Fitting a minibinder to a pentapeptide repeat protein

A phenylalanine near the end of the target chain lies against the second and fourth helices of our starting binder. It belongs to a pentapeptide repeat-containing protein from Alphaproteobacteria, and the site around it spans helices, strands and loops. Every structure and binding outcome here is a computer prediction, with nothing measured in an assay.

The target sequence: MGRSEIHLPADWSKSAAGPSNRYEGKTFTGRVLLDGASFERCEFKGAVLIYAGGVPPRIANCSFVQTSFEFQDAAGRTLAFLQAMAAPSSGLSAVFKASFARLFGH

The starting minibinder, 89 residues long: SSKISLEELKELVKKFRENPEEFEEFLEEFFEEFEEQGEEFAEKVKEYKENLDNLDHKQKVQIFGMALFLLGQGPDGDINEFLEFVFNS

The two are predicted to dock like this:
Amino acid sequence: MGRSEIHLPADWSKSAAGPSNRYEGKTFTGRVLLDGASFERCEFKGAVLIYAGGVPPRIANCSFVQTSFEFQDAAGRTLAFLQAMAAPSSGLSAVFKASFARLFGH
Amino acid sequence: SSKISLEELKELVKKFRENPEEFEEFLEEFFEEFEEQGEEFAEKVKEYKENLDNLDHKQKVQIFGMALFLLGQGPDGDINEFLEFVFNS
Repeated sequence: MGRSEIHLPADWSKSAAGPSNRYEGKTFTGRVLLDGASFERCEFKGAVLIYAGGVPPRIANCSFVQTSFEFQDAAGRTLAFLQAMAAPSSGLSAVFKASFARLFGH
Repeated sequence: SSKISLEELKELVKKFRENPEEFEEFLEEFFEEFEEQGEEFAEKVKEYKENLDNLDHKQKVQIFGMALFLLGQGPDGDINEFLEFVFNS
């Protein structure tokens, strides 16, 4: 059963990230928007990292435990596009694989 | 068959980051092969290209690298190393 999902309001961003774009020595356990933020010596525990294809984050000396990753906006459209081409149901998975095999000399 | 190894993916990302013309040539060839599969797919490529127009080179390579990682490796165990590589140049 396929279902479209409408993406979430911004209230998830306030639970872990706080109001500033610079984070040092913090622990995040919820959804965290990466775009435009800086994370130094942070810990992500059971978190969901979100990248929308905007200003790249800076990430240094961080640890990740049971953490997953989600694209949104431009980045999400890229992943969805690539997934659609790679899917067996598209009939194009061979074209997709051949394109990437060329990159690695295969 | 074979998934892209983490090391191969890191080398690819580095190459494309350092060589914008090579990355854009790859994208053009990649899209052209998909466009050749039919009009429906050509329309999808056109719509997708419009999403890229406002991104700079580094952003495109980061998005592409992360997408390849997620498709080939999944988001677990190796993600610490790859995130640091991709987002910290």

Substitutions are always in the binder, and the residues they touch are the target's. Each mutant is compared with the parent sequence, the best design up to that point.

1. In the binder's first helix, E8 touches target F104, and L12 touches L103 and F104. Tighter or looser after E8→W + L12→V? Result: neither, really, in the prediction. W8 adds F100 and V12 keeps both partners, while binder E33 loses its hydrogen bond to S99. Gains and losses may cancel, and the parent stays.

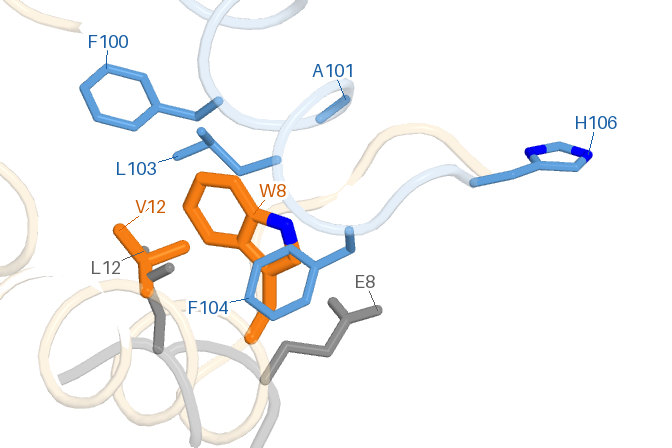
E8→W + L12→V near target F100, L103 and F104, with old side chains gray, new ones orange and target residues blue. Only one of the repeated predictions is pictured each time, with dashes for its possible hydrogen bonds; the description keeps to bonds found in a majority of the models.

2. K3, in the opening loop, has no lasting partner, while F34 in helix 2 rests on target M85 and L92. What does K3→F + F34→L do to binding? Result: predicted binding becomes stronger, and this is the new parent. F3 reaches F96 and F100, and L34 trades L92 for F81. An added ring against target aromatics is a plausible gain, though the substitutions are not tested separately.

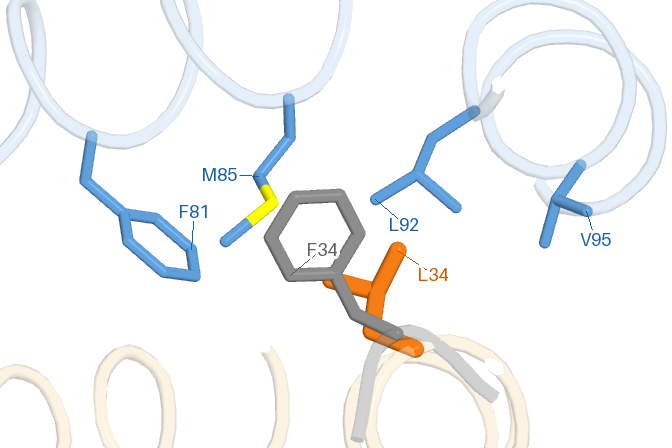
F34→L beside target F81, M85, L92 and V95.

3. E8 now touches target F104 and hydrogen-bonds to H106, and K44 in helix 3 lies along M85. Should we expect E8→I + K44→N to improve the binder? Result: no, expect a decline. I8 keeps only F104, N44 just grazes R77, T78 and F81, and the binder shifts position. Losing the hydrogen bond or lysine's long reach could be responsible.

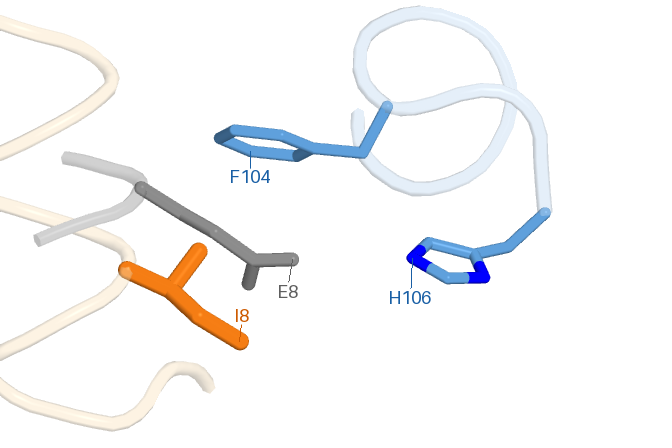
E8→I beside target F104 and H106.

4. F26 in helix 2 covers target S99, F100 and L103. N51 in helix 3 hydrogen-bonds to R77, T78 and the A74 backbone. What is the verdict on F26→S + N51→H? Result: neutral, with predicted binding flat and the parent retained. S26 only brushes L103, and binder F16 loses that contact, so the ring at 26 seems dispensable. H51 preserves the hydrogen bond to R77, which may be enough.

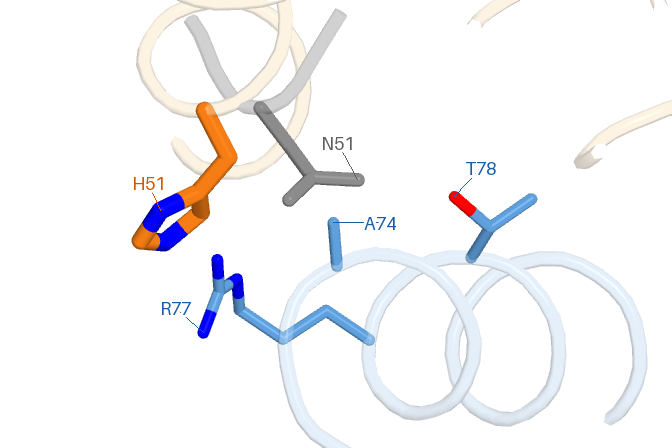
N51→H beside target A74, R77 and T78.

5. Y48 in helix 3 hydrogen-bonds to target T78 and leans on F81, while loop residue L55 hardly reaches G53. Would swapping the parent for Y48→M + L55→M improve our hit? Result: no, the prediction is a lateral change, so we don't swap. M48 touches T78 and F81 without the hydrogen bond, and M55 finds A74. The tyrosine hydroxyl appears optional in this pairing.

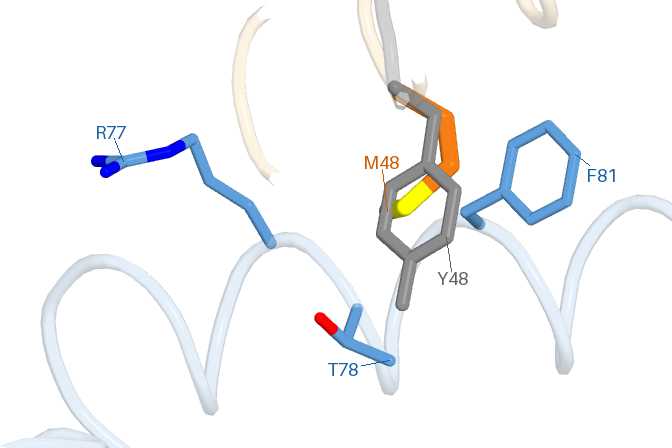
Y48→M beside target R77, T78 and F81.

6. F41 in helix 3 meets target M85 and L92, and A67 in helix 4 sits against L79. Keep, cut or indifferent on F41→L + A67→P? Result: cut, as predicted binding worsens. The mutant has no reliable placement on the target. Proline lacks the backbone NH that a helix needs, making it the likelier culprit, but the smaller residue at 41 may contribute.

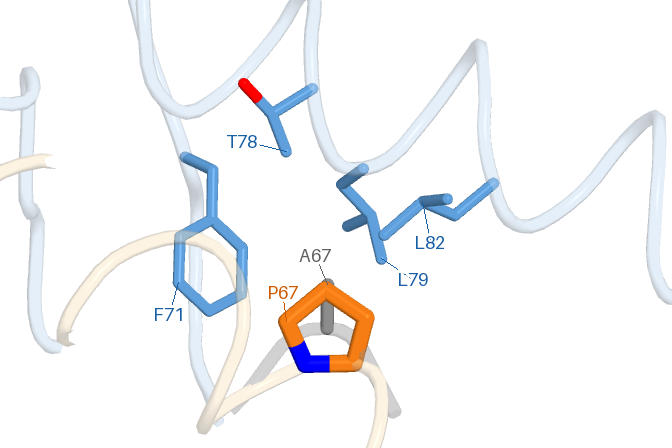
A67→P among target F71, T78, L79 and L82.

7. L83 in helix 5 contacts F64 and F69 on the target's strands. Tighter or looser after L83→W? Result: modelled binding is much the same, and the parent stays. W83 keeps F69 but loses F64, and binder I79 also lets go of F69. The larger ring seems to fit without adding useful packing.

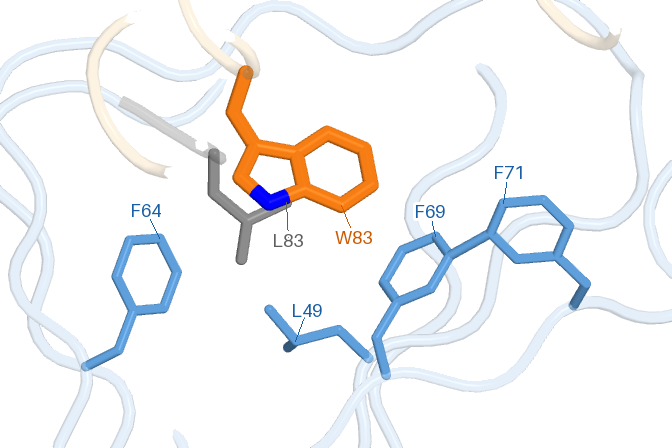
L83→W near target L49, F64, F69 and F71.

8. M66 in helix 4 lies against target F69 and F71. What consequence does M66→Q have? Result: predicted binding becomes weaker, and the complex is too uncertain to read contacts from. Glutamine is about as long as methionine, so the probable trouble is a polar amide between aromatic rings that offer it no good hydrogen-bond partner.

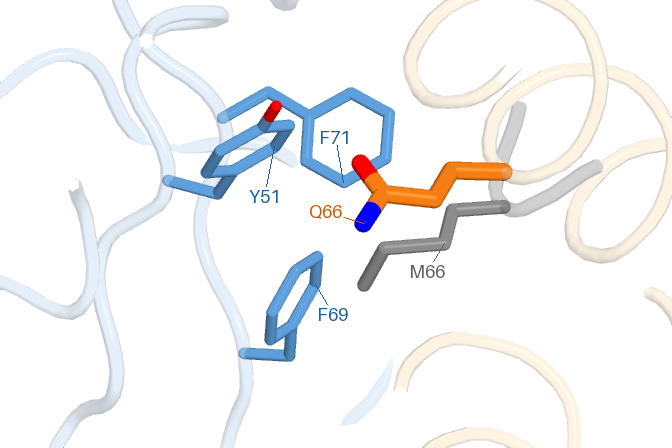
M66→Q beside target Y51, F69 and F71.

9. Y48 touches target T78 and F81, hydrogen-bonding to the former, and L83 touches target F64 and F69. If we introduce Y48→L + L83→Y, should the binder improve? Result: no, a decline is expected, with no trustworthy binding arrangement. Methionine at 48 and tryptophan at 83 are tolerated, so neither the lost hydrogen bond nor added bulk is a sufficient explanation. The cause remains open.

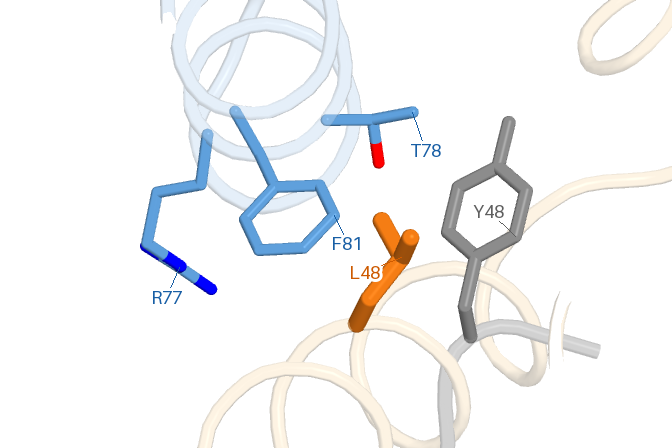
Y48→L beside target R77, T78 and F81.

10. F26 contacts target S99, F100 and L103, and M66 contacts F69 and F71. What verdict does F26→L + M66→F earn? Result: very unfavourable, as predicted binding drops steeply and the placement becomes uncertain. Since position 26 accepts serine in mutant 4, suspicion falls on F66, whose rigid ring may not fit where flexible methionine does.

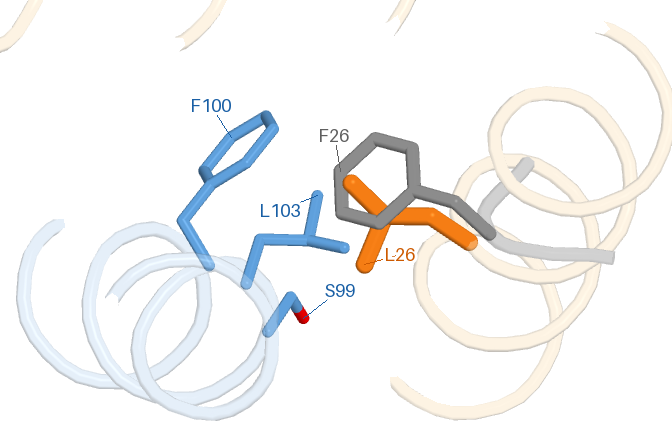
F26→L beside target S99, F100 and L103.

11. L71 in helix 4 nestles against target L82 and Q83. Would the L71→G mutant be an improvement on the parent? Result: no, a predicted setback, with no dependable model of the complex. Glycine removes the hydrophobic side chain and makes the helix more flexible, and either effect could loosen the interface.

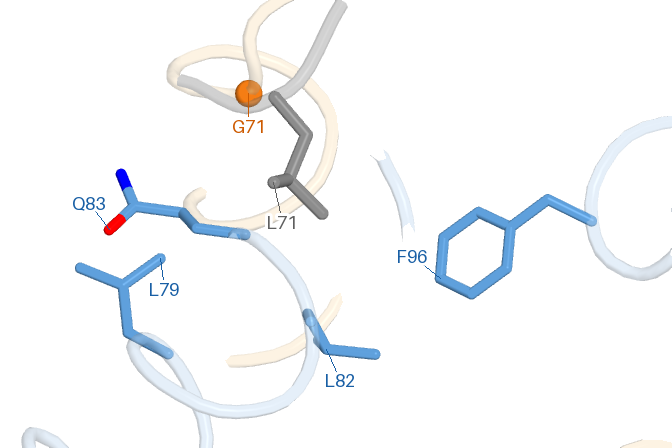
L71→G near target L79, L82, Q83 and F96.

12. L68 in helix 4 touches target F100, and L83 touches target F64 and F69. What is the call on L68→Q + L83→F: keep, cut or indifferent? Result: cut, since predicted binding is far worse and no convincing arrangement emerges. A polar amide beside F100 looks costly. F83 may share the blame, although the larger tryptophan is tolerated there.

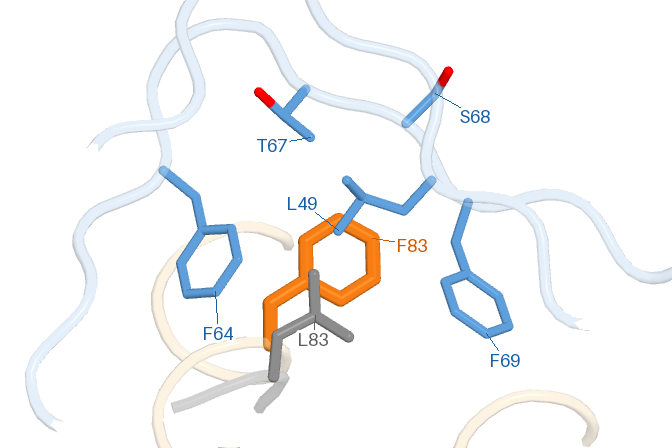
L83→F near target L49, F64 and F69.

13. I4 in the opening loop rests on target F104, and L68 on F100. Tighter or looser after I4→L + L68→A? Result: looser in the prediction, with the binder's position unresolved. The change at 4 is conservative, whereas alanine at 68 probably leaves a gap. Together with mutant 12, this suggests that 68 needs a sizeable nonpolar side chain, though neither mutant isolates it.

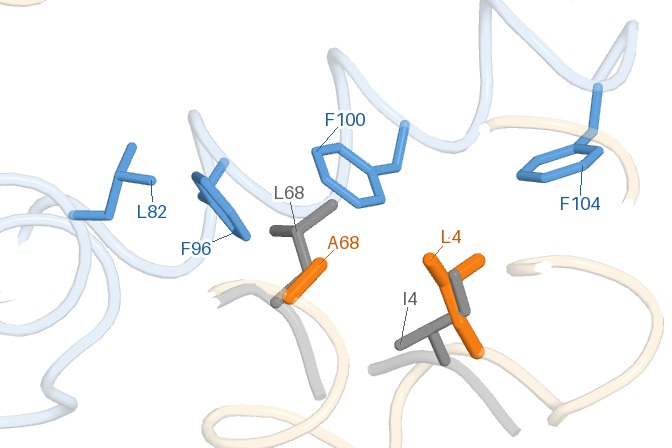
I4→L + L68→A near target L82, F96, F100 and F104.

14. F3 lies against target F96 and F100, and M66 against F69 and F71. How does F3→D + M66→F affect binding? Result: it is predicted to weaken, and the modelled complex is unreliable. Aspartate would bring a charge to an aromatic patch, and F66 again appears in a losing pair. Either could account for the decline.

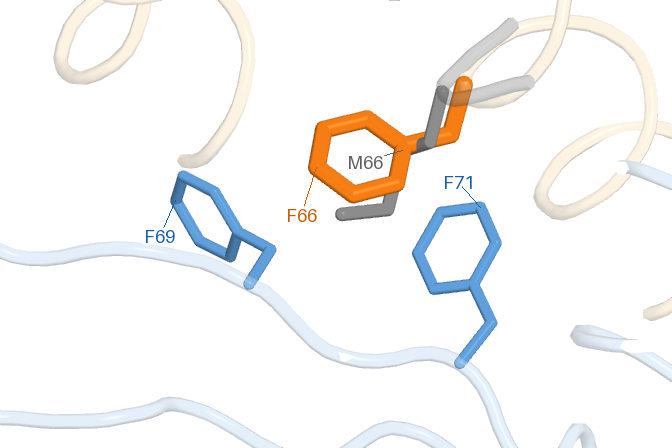
M66→F beside target F69 and F71.

15. In helix 4, L70 contacts target F71 and L79, and L71 contacts L82 and Q83. Should we expect a better binder from L70→T + L71→W? Result: no, expect a decline, with no settled placement to inspect. Threonine is smaller, more polar and less suited to a helix, while tryptophan may crowd its neighbours. Their effects cannot be separated.

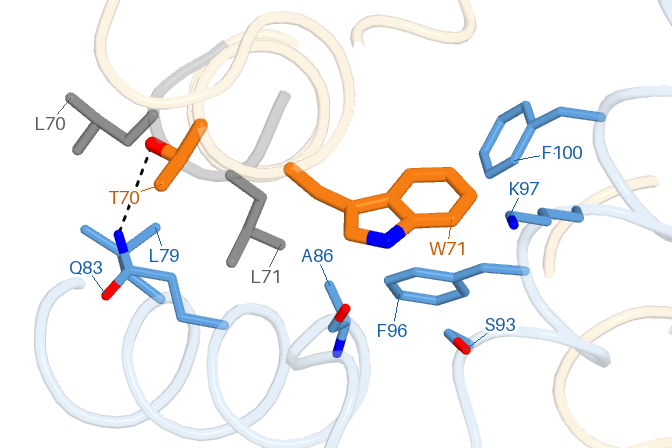
L70→T + L71→W near target L79, Q83, F96 and F100.

16. F30 in helix 2 sits among target L82, F96, S99 and F100, while Y48 meets T78 and F81. What is the verdict on F30→R + Y48→W? Result: unfavourable, as predicted binding goes down. W48 preserves tyrosine's contacts, including the T78 hydrogen bond. R30 hydrogen-bonds to S99 but abandons the hydrophobic partners and brings its positive charge close to target R102, making it the likelier cause.

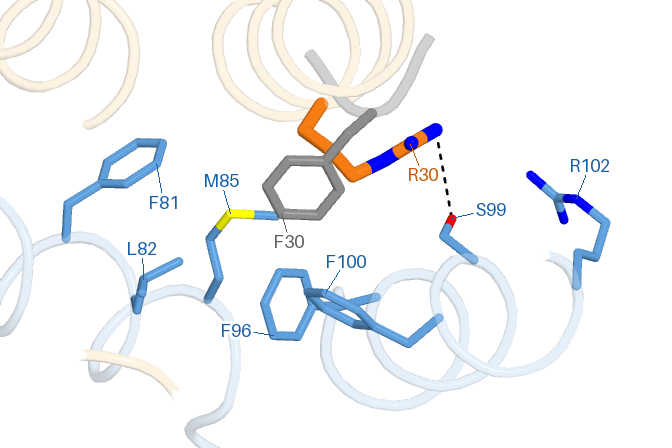
F30→R among target L82, F96, S99, F100 and R102.

17. Q59 in helix 4 hydrogen-bonds to the backbone of target G54. Would replacing the parent with the Q59→R mutant improve our hit? Result: yes, a large predicted improvement, and it becomes the parent. R59 keeps the hydrogen bond and also lies against G54. Elsewhere, binder L12 gains F100, and binder N80 moves its backbone hydrogen bond from target F64 to C62. Arginine's length and hydrogen-bond donors plausibly suit an exposed glycine loop, though these modest changes only partly explain so large a gain.

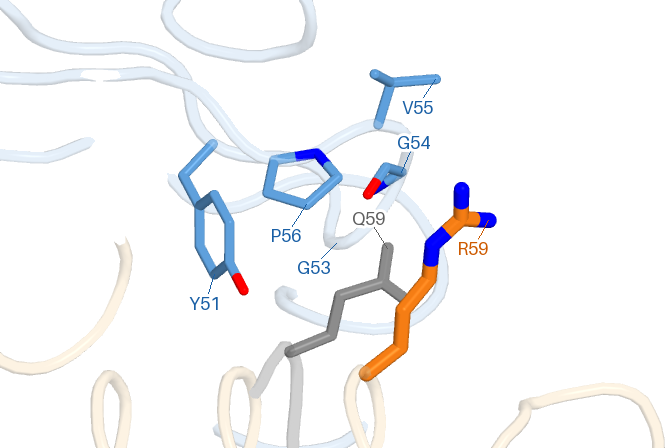
Q59→R beside target Y51, G53, G54 and P56.

18. L34 touches target F81 and M85, and N88, near the binder's end, hydrogen-bonds to the backbone of target I59. Keep, cut or indifferent on L34→F + N88→S? Result: keep, as predicted binding improves, giving a new parent. The restored F34 reaches M85, L92, V95 and F96, and binder F30 picks up F81, while S88 has no lasting partner. Broader hydrophobic coverage may outweigh the lost bond. Still, the opposite change at 34 is also part of a winning pair, so the credit is uncertain.

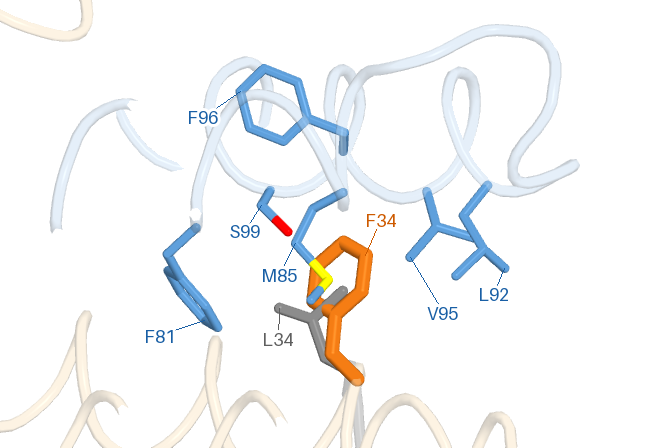
L34→F among target F81, M85, L92, V95 and F96.

19. N51 lies against target R77 and hydrogen-bonds to it. Tighter or looser after N51→Y? Result: much looser, by prediction, so the parent stays. Y51 on the binder touches A74 and R77 and bonds to the A74 backbone, but the hydrogen bond to R77 is gone. Farther off, binder F34 loses V95 and F96. Asparagine and histidine both make the R77 bond, which suggests that a compact polar partner fits here and a long ring unsettles the interface.

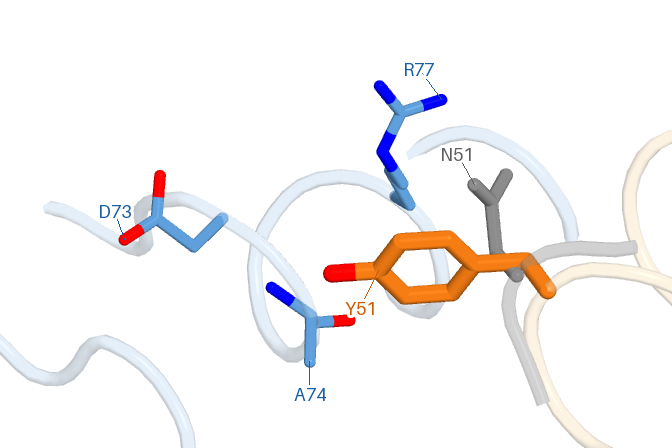
N51→Y beside target D73, A74 and R77.

The best design is mutant 18, predicted to bind far better than the start and with a confidently modelled interface. It carries K3→F, Q59→R and N88→S, with position 34 back at phenylalanine.

Its sequence: SSFISLEELKELVKKFRENPEEFEEFLEEFFEEFEEQGEEFAEKVKEYKENLDNLDHKRKVQIFGMALFLLGQGPDGDINEFLEFVFSS

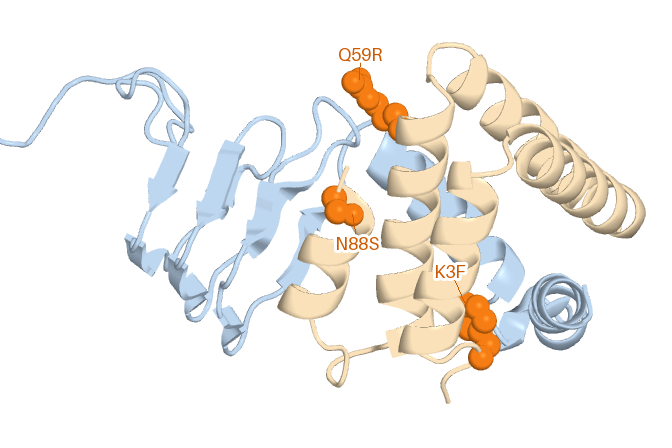
The final complex, with the target pale blue, the binder pale orange and side chains that differ from the start as orange spheres.

What does this target want? The predictions favor a broad hydrophobic face with well-placed polar contacts. On the binder, F3, F30, F34 and L68 cover the target's helical patch around L82, M85, F96 and F100. M66, L70 and L83 meet the aromatic strands around F69 and F71, while A67 and L71 sit against L79. The clearest polar preferences are arginine at 59 for the target's G54 loop and a compact hydrogen-bonding residue at 51 for R77.

Binder positions 8, 12, 26, 48, 55 and 83 each accept some change, without predicted gain. The predictions argue against glutamine at 66, glycine at 71 and tyrosine at 51. With less certainty, because the evidence comes from paired substitutions, they also discourage a rigid ring at 66, proline at 67, small or polar residues at 68, and a positive charge at 30 near the target's R102.